Mutations in a nanobody designed against a Streptomyces Wbl protein

The nanobody covers a surface of the Streptomyces 4Fe-4S Wbl-type domain-containing protein that is built from helices and loops. One part is a loop and a neighboring helix bearing leucine, proline and methionine, and another mixes tryptophan, cysteine and proline with charged side chains.

Target sequence: MSRRDWRDQALCAQIDPDLFAPDVCNSATVREPKATCARCPVETTCLEDALTKELGLPPQMRSAIRGGKTPRERAAIDKTRHRPNAA

Starting nanobody: DVQLVESGGGLVQAGGSLRLSCAASGFTVYNNNTYWGRQAPGKGREWVSGISKGSGKTYYASSVKGRFTISRDNAKNTLYLQMNNLKPEDTALYYCATLIPDPHHPHIEYEYWGQGTQVTVSS

Co-folded model of the target and the binder:
Amino acid sequence: MSRRDWRDQALCAQIDPDLFAPDVCNSATVREPKATCARCPVETTCLEDALTKELGLPPQMRSAIRGGKTPRERAAIDKTRHRPNAA
Amino acid sequence: DVQLVESGGGLVQAGGSLRLSCAASGFTVYNNNTYWGRQAPGKGREWVSGISKGSGKTYYASSVKGRFTISRDNAKNTLYLQMNNLKPEDTALYYCATLIPDPHHPHIEYEYWGQGTQVTVSS
């Protein structure tokens, strides 16, 4: 049974991965990767995948811009959600 | 084959200490962020402490800061958690975990964790 691999549809797969993992996340370094994610057909899938795999991690243990969100932003999303299916 | 095997759990009185070990294979603790998490019965997973790839900077949840110490031995490829001044609320299954980049999509990571080791703190 074949399965779709959403990762093959990600626009960032065709781009330098270092762009999506800047040493410092500020307005200058996040602009281009966020713009790329905003036009990515799997943006939401990528964000949810990251949130699932990073559940409960502090921003310092997360990496990269995923689904248009920085590690700090993804940690903040986790705090406001309760993962109802994770319990 | 990524594998994480925890050991060192047990029954201990409140105020006591335990040292957990996590033997890693299929990746290196130097090249990957690694962490300890725990899960109490009937509760979701809680992140406890992490150590960053490379530099080895350490981070702690507020509930354990000052009582727990994470460390690693790169030569033995092993992660440790020293737990001091244990409290009944620390009772949980403790597991170690890592996030490993997909080789074809390196900004996307997979989480791996071990089976865990039980820590039970009696009052």

Each chain is numbered sequentially, not by an antibody scheme. Initially, binder Asn33 and Tyr35 (CDR1), Trp47 (framework) and Tyr59 (CDR2) cover the target from Gly56 to Met61, while CDR3 reaches target Trp6, Arg7, Cys12, Pro17, Lys53 and Arg66. All structures and changes in binding come from computation, not measurement. Each trial mutates the best design so far, called the reference, and is compared with it.

1. The binder receives glutamine in place of Glu111, a CDR3 residue lying against target Lys53. The mutation is predicted to be harmless but brings no gain, and the starting design remains the reference. Gln111 keeps the same contact, which suggests that a negative charge beside this lysine contributes little.

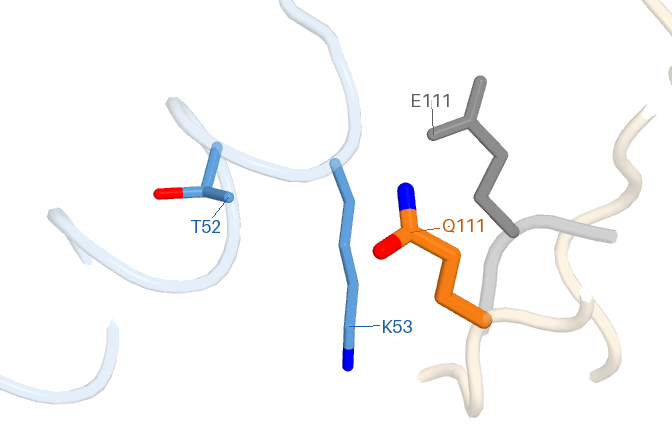
Glutamine in place of binder Glu111 near target Thr52 and Lys53, with the old side chain gray, the new one orange and target residues blue. Only one of the repeated predictions is pictured each time, with dashes for its possible hydrogen bonds; the text goes by what most predictions agree on, which may be fewer bonds.

2. This trial puts tyrosine in place of Asn33, which touches target Met61, and aspartate in place of Ile108, which rests against target Trp6, Arg7 and Arg66 from CDR3. The pair is predicted to impair binding and is dropped. The variant cannot be placed reliably on the target, so its contacts are unknown. The ring may fit poorly, or partly burying a carboxylate may cost more than the nearby arginines repay.

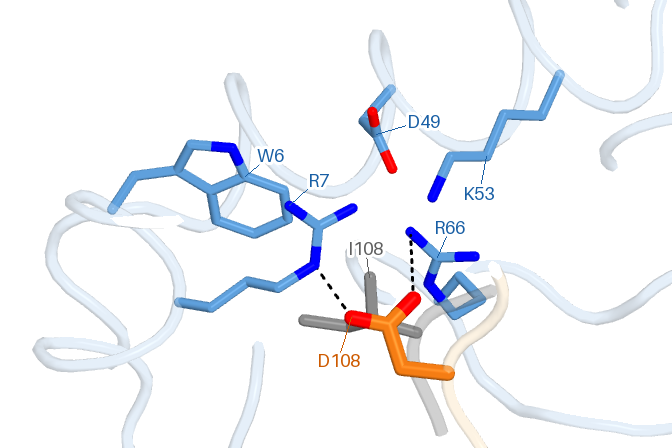
Aspartate in place of binder Ile108, with target Trp6, Arg7, Asp49, Lys53 and Arg66.

3. Methionine in place of Tyr35, which contacts target Leu57, accompanies glutamine in place of Glu111, next to target Lys53. The variant scores about level with the reference and is not kept. Met35 still meets target Leu57, Gln111 adds a hydrogen bond to the target Lys53 backbone, and binder Glu109 no longer sits close to the like-charged target Glu54. A flexible hydrophobic chain can apparently stand in for the ring.

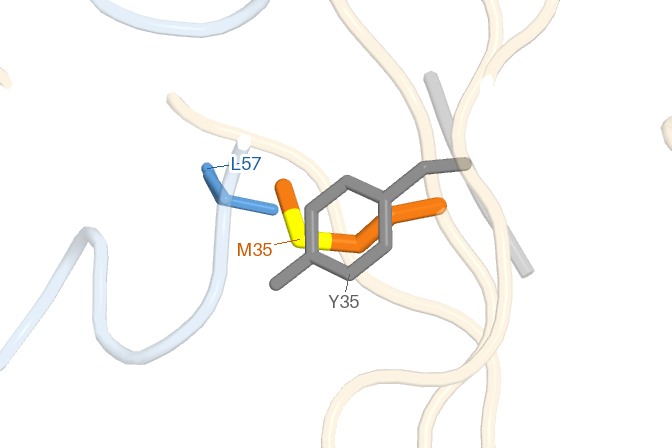
Methionine in place of binder Tyr35, with target Leu57.

4. The mutations are tryptophan in place of Gly50, a CDR2 residue that grazes target Met61, and tryptophan in place of Ile108, beside target Trp6, Arg7 and Arg66. Together they are computed to be unfavorable, and the reference stands. No dependable model of the complex emerges. Crowding by either large indole ring is a plausible cause.

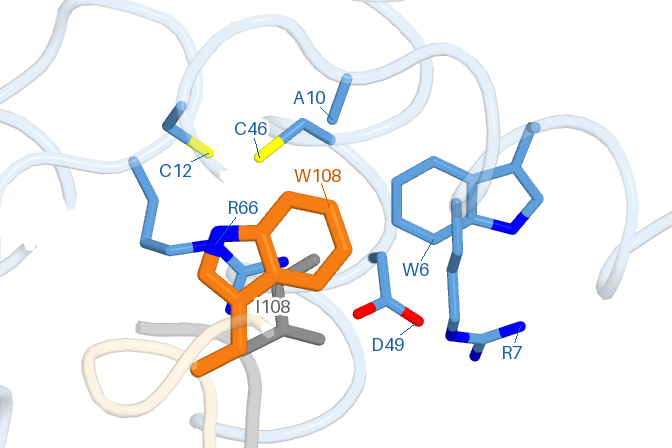
Tryptophan in place of binder Ile108, among target residues including Trp6, Arg7, Cys12 and Arg66.

5. The binder takes lysine in place of Ser52 in CDR2 and tyrosine in place of Pro103 in CDR3, where neither original residue consistently reaches the target. Predicted binding is essentially unchanged, and neither mutation is retained. Lys52 forms a hydrogen bond with the target Gln60 backbone, Tyr103 finds no lasting partner, and binder Glu109 is no longer near target Glu54. The new bond may do little more than replace one to water.

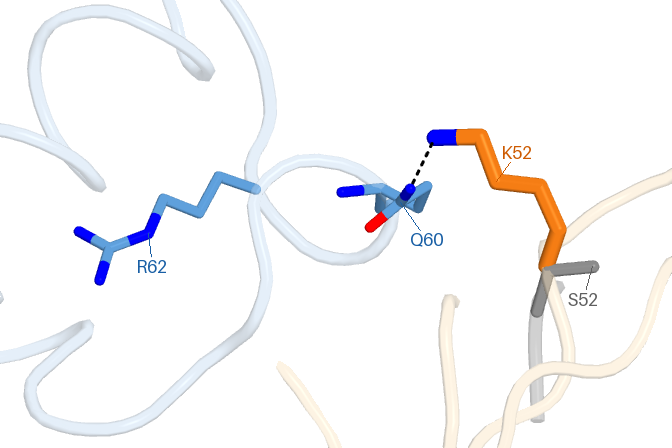
Lysine in place of binder Ser52, with target Gln60 and Arg62.

6. Within CDR3, serine in place of Pro101, which has no regular target partner, joins valine in place of Ile108, which touches target Trp6, Arg7 and Arg66. The combination is computed to be neutral and is set aside. Target Arg66 gains a hydrogen bond from binder Ser101 and a salt bridge from binder Glu109, while Val108 retains only target Arg7. The polar gains may offset the lost packing, or both may matter little.

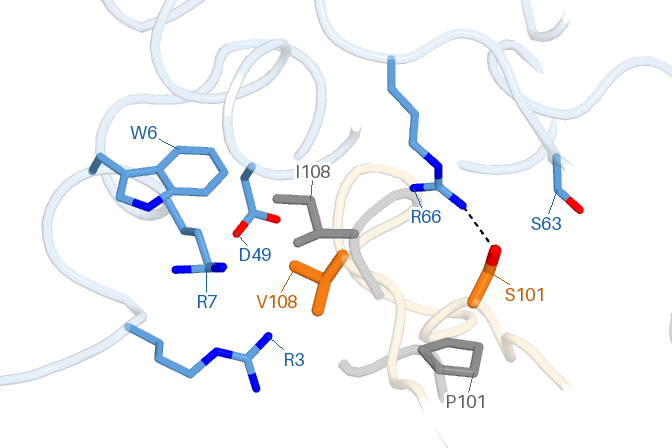
Valine in place of binder Ile108 and serine in place of Pro101, with target residues including Trp6, Arg7 and Arg66.

7. Phenylalanine in place of Tyr35, next to target Leu57, is paired with lysine in place of Tyr59, which lies across target Gln60 and Met61. This pairing is expected to reduce affinity and is discarded. Its position on the target is too uncertain to assign contacts. Since methionine at 35 manages without a hydroxyl, exchanging the ring at 59 for a charged chain is the likelier cause, although neither mutation is tested alone.

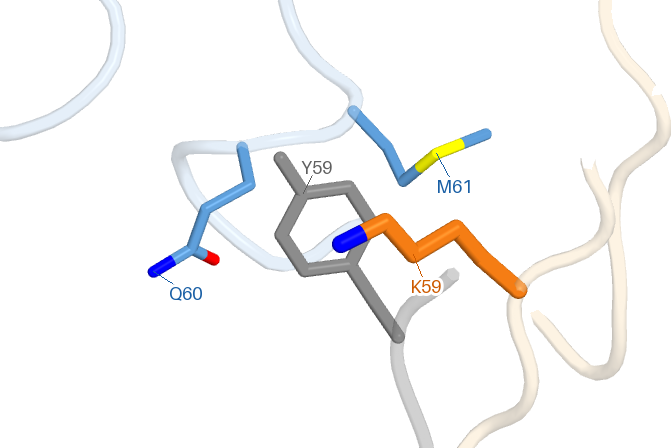
Lysine in place of binder Tyr59, with target Gln60 and Met61.

8. The sole mutation is leucine in place of Ile108, the neighbor of target Trp6, Arg7 and Arg66. No change in affinity is expected, so the reference stays. Leu108 touches the same residues, suggesting that this site is indifferent to where the side chain branches.

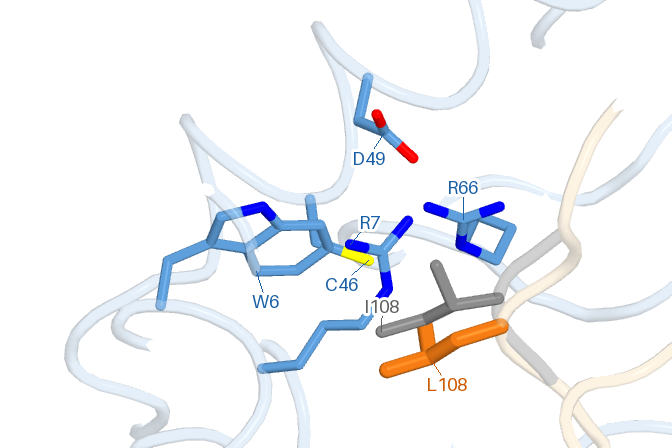
Leucine in place of binder Ile108, with target Trp6, Arg7, Cys46, Asp49 and Arg66.

9. This variant has alanine in place of Tyr35, which leans on target Leu57, and lysine in place of Gly50, at the edge of target Met61. It scores below the reference and is abandoned, yielding no trustworthy bound arrangement. Alanine probably leaves the target leucine uncovered, and lysine may force bulk and charge into a hydrophobic area. Either could account for the result.

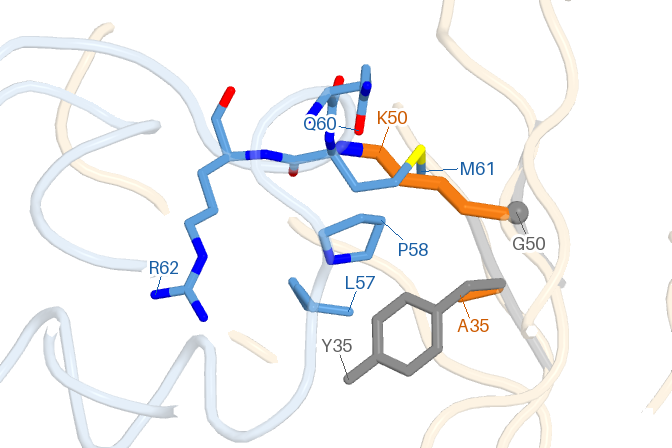
Lysine in place of binder Gly50 and alanine in place of Tyr35, laid onto the earlier design's pose, with target Leu57, Pro58, Gln60, Met61 and Arg62.

10. CDR3 receives serine in place of Asp102, which forms a salt bridge with target Arg7, and valine in place of Ile108, against target Trp6, Arg7 and Arg66. The pair is predicted to be harmless, though it does not displace the reference. Ser102 makes no persistent contact, and Val108 touches only target Arg7. The salt bridge seems dispensable, perhaps because solvent screens it.

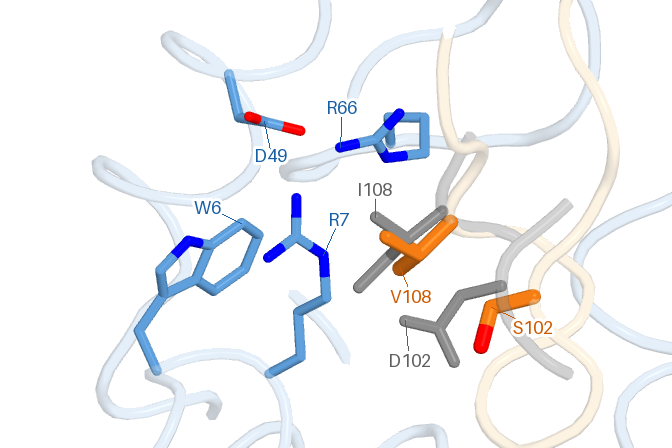
Valine in place of binder Ile108 and serine in place of Asp102, with target Trp6, Arg7, Asp49 and Arg66.

11. Tryptophan in place of Tyr35, beside target Leu57, is combined with asparagine in place of Ile108, beside target Trp6, Arg7 and Arg66. The mutations are predicted to improve binding, and both enter the reference. Trp35 lies against target Leu57 and Asn108 against target Arg7. Binder His107 gains hydrogen bonds to the target backbone at Cys12 and Ile15, plus contact with Pro17. Binder Trp47 and Glu111 draw away from target Gly56 and Lys53, respectively, and binder His105 loses its bond to the target Arg7 backbone. A broader ring over the leucine, a resettled CDR3 or both may be responsible.

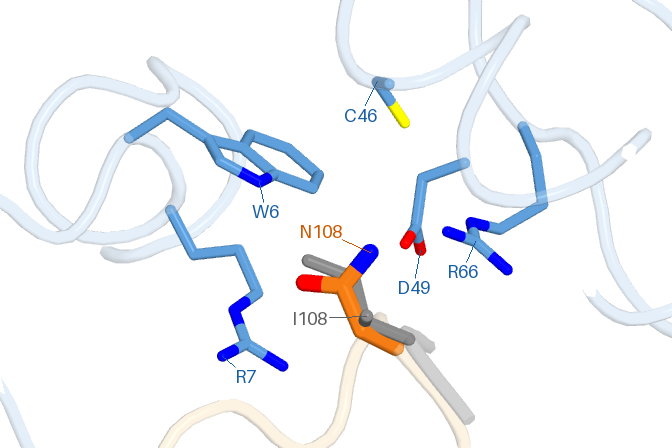
Asparagine in place of binder Ile108, with target Trp6, Arg7, Cys46, Asp49 and Arg66.

12. CDR1 takes proline in place of Asn33, which now both touches target Met61 and hydrogen-bonds to its backbone, and tyrosine in place of Trp35, over target Leu57. The variant scores far below the reference and is rejected. Its contacts cannot be modelled with confidence. Proline cannot donate a hydrogen bond and may distort the loop, while the return to tyrosine may undo part of the preceding gain.

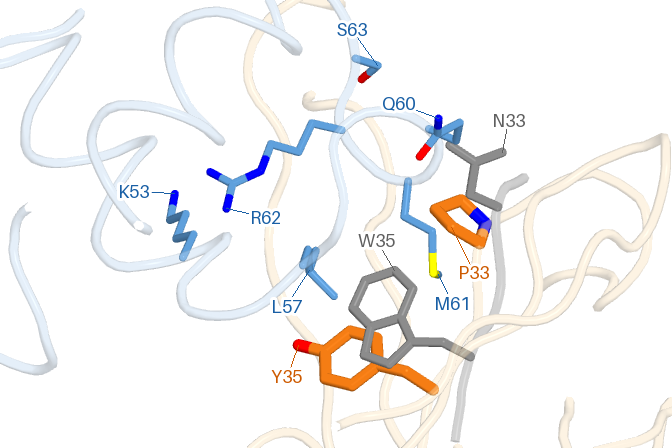
Proline in place of binder Asn33 and tyrosine in place of Trp35, with target residues including Leu57, Gln60 and Met61.

13. The mutations are tyrosine in place of His107 and leucine in place of Glu111, both in CDR3. The histidine bonds to the target backbone at Cys12 and Ile15 and touches Cys12, Ala13, Pro17 and Phe20, whereas the glutamate only brushes target Lys53. The pair is computed to be favorable and is carried forward. Tyr107 contacts just target Cys12 and Pro17, Leu111 reaches the target's terminal Ala87, and binder His105 loses a hydrogen bond to target Asp8. These contacts do not readily explain the gain, and neither mutation can be credited alone.

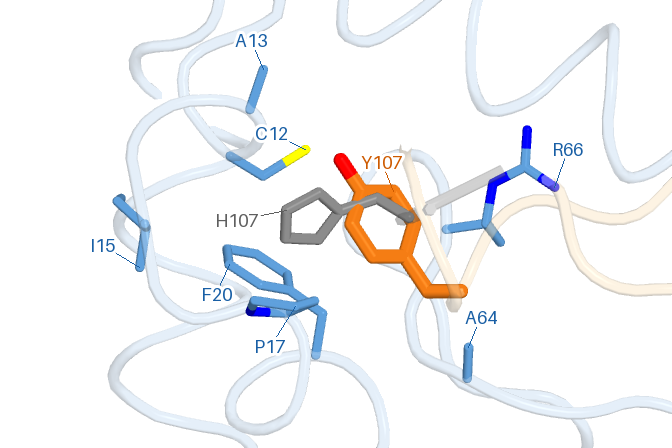
Tyrosine in place of binder His107, with target residues including Cys12, Ala13, Ile15, Pro17 and Phe20.

14. Glycine in place of Pro103, which lacks a stable target contact, comes with serine in place of Asn108, which touches target Arg7 and hydrogen-bonds to target Arg66. The result scores about the same as the reference, which is retained. Ser108 touches and hydrogen-bonds to target Arg7. Binder Tyr107 leaves target Cys12 for Ala21, Ala64 and a bond to the Pro17 backbone. A small polar residue at 108 can apparently engage either arginine to similar effect.

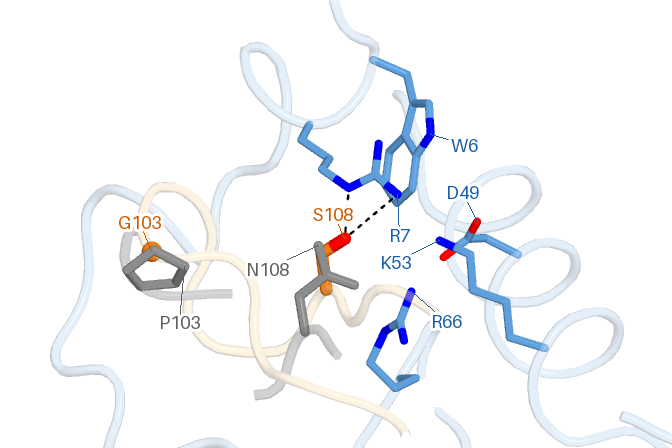
Serine in place of binder Asn108 and glycine in place of Pro103, with target Trp6, Arg7, Asp49, Lys53 and Arg66.

15. The binder receives alanine in place of Tyr107, whose ring meets target Cys12 and Pro17. This mutation is expected to enhance affinity and becomes part of the reference. Ala107 sits against target Trp6, and binder Glu109 gains packing against target Arg66. The methyl group may let CDR3 settle in a way that the ring prevents.

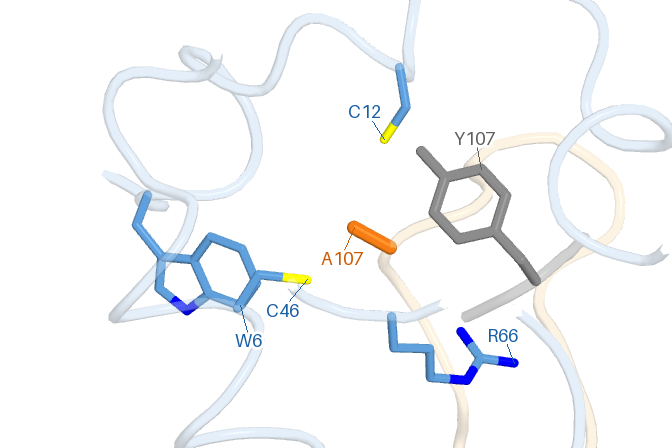
Alanine in place of binder Tyr107, with the old binder laid onto the new pose beside target Trp6, Cys12, Cys46 and Arg66.

16. This trial puts phenylalanine in place of Asn33, which contacts target Met61 and bonds to its backbone, and aspartate in place of Glu109 in CDR3. The glutamate lies along target Arg66 in a salt bridge, sits near target Glu54 and bonds through its own backbone to target Lys53. The pair is predicted to be harmful and is not adopted. Phe33 touches the methionine without the hydrogen bond, and Asp109 keeps the polar interactions but loses packing against the arginine. Binder Trp47 parts from target Met61, while binder Leu99 and Leu111 meet target Lys53. The missing bond, the shorter acid or both may underlie the decline.

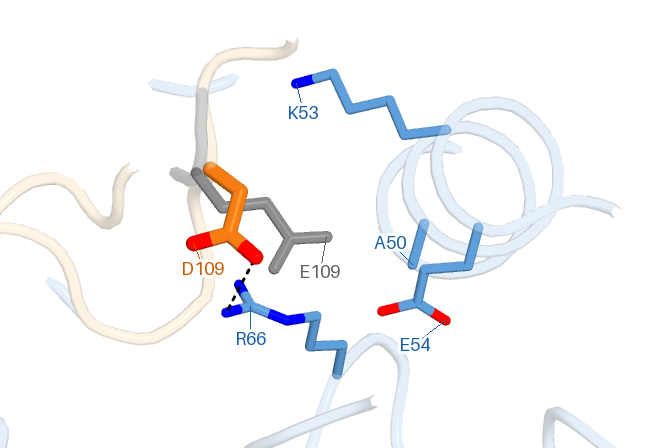
Aspartate in place of binder Glu109, with target Ala50, Lys53, Glu54 and Arg66.

17. CDR2 takes threonine in place of Ser52, which skims target Met61, and histidine in place of Tyr59, which covers target Gln60 and Met61. Binding is predicted to stay about the same, and the reference is unchanged. Thr52 makes only glancing contact with those two target residues, and His59 keeps Gln60 alone. A smaller aromatic ring appears sufficient at 59.

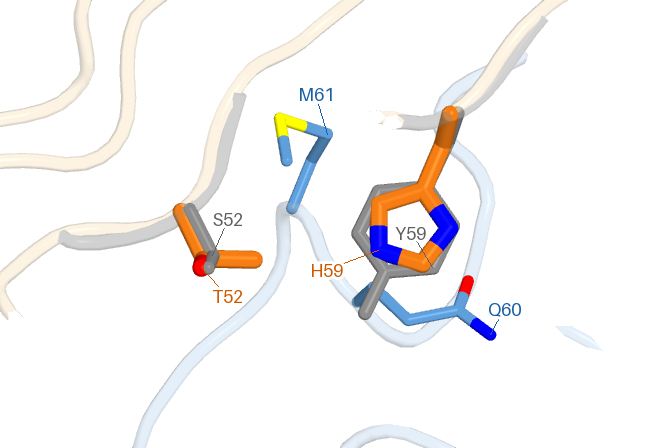
Histidine in place of binder Tyr59 and threonine in place of Ser52, with target Gln60 and Met61.

The best design overall is the one from trial 15: DVQLVESGGGLVQAGGSLRLSCAASGFTVYNNNTWWGRQAPGKGREWVSGISKGSGKTYYASSVKGRFTISRDNAKNTLYLQMNNLKPEDTALYYCATLIPDPHHPANEYLYWGQGTQVTVSS

It carries tryptophan in place of Tyr35, alanine in place of His107, asparagine in place of Ile108 and leucine in place of Glu111. It scores far above the starting design, and its interface is predicted with moderate confidence.

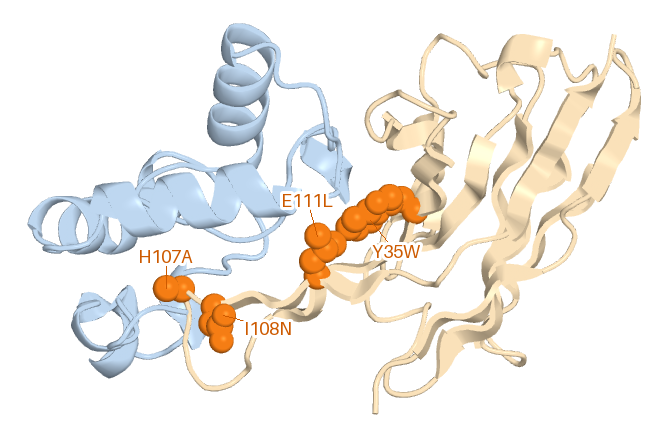
The whole final complex, with the target pale blue, the binder pale orange and side chains that differ from the start as orange spheres.

Against this target, the predictions favor broad side chains over the stretch from Leu57 to Met61, supplied by binder Trp35, Trp47 and Tyr59, with binder Asn33 hydrogen-bonding to the target Met61 backbone. Methionine at 35 and histidine at 59 each appear comparable to tyrosine. In CDR3, His105 bonds to the target Arg7 backbone, Pro106 fits against target Cys12, Pro17 and Phe20, and Glu109 pairs with target Arg66, although Trp47, His105 and Pro106 are never varied. Position 107 is predicted to do better with alanine than tyrosine, and 108 accepts small or medium uncharged side chains beside target Arg7. The binder's acids at 102 and 111 seem unnecessary.

The predictions disfavor variants with aromatic residues or proline at binder position 33, bulky residues at 50, alanine at 35, lysine at 59, aspartate or tryptophan at 108, and a shortened acid at 109. Each of these cautions comes from paired mutations, so none is established for one position alone.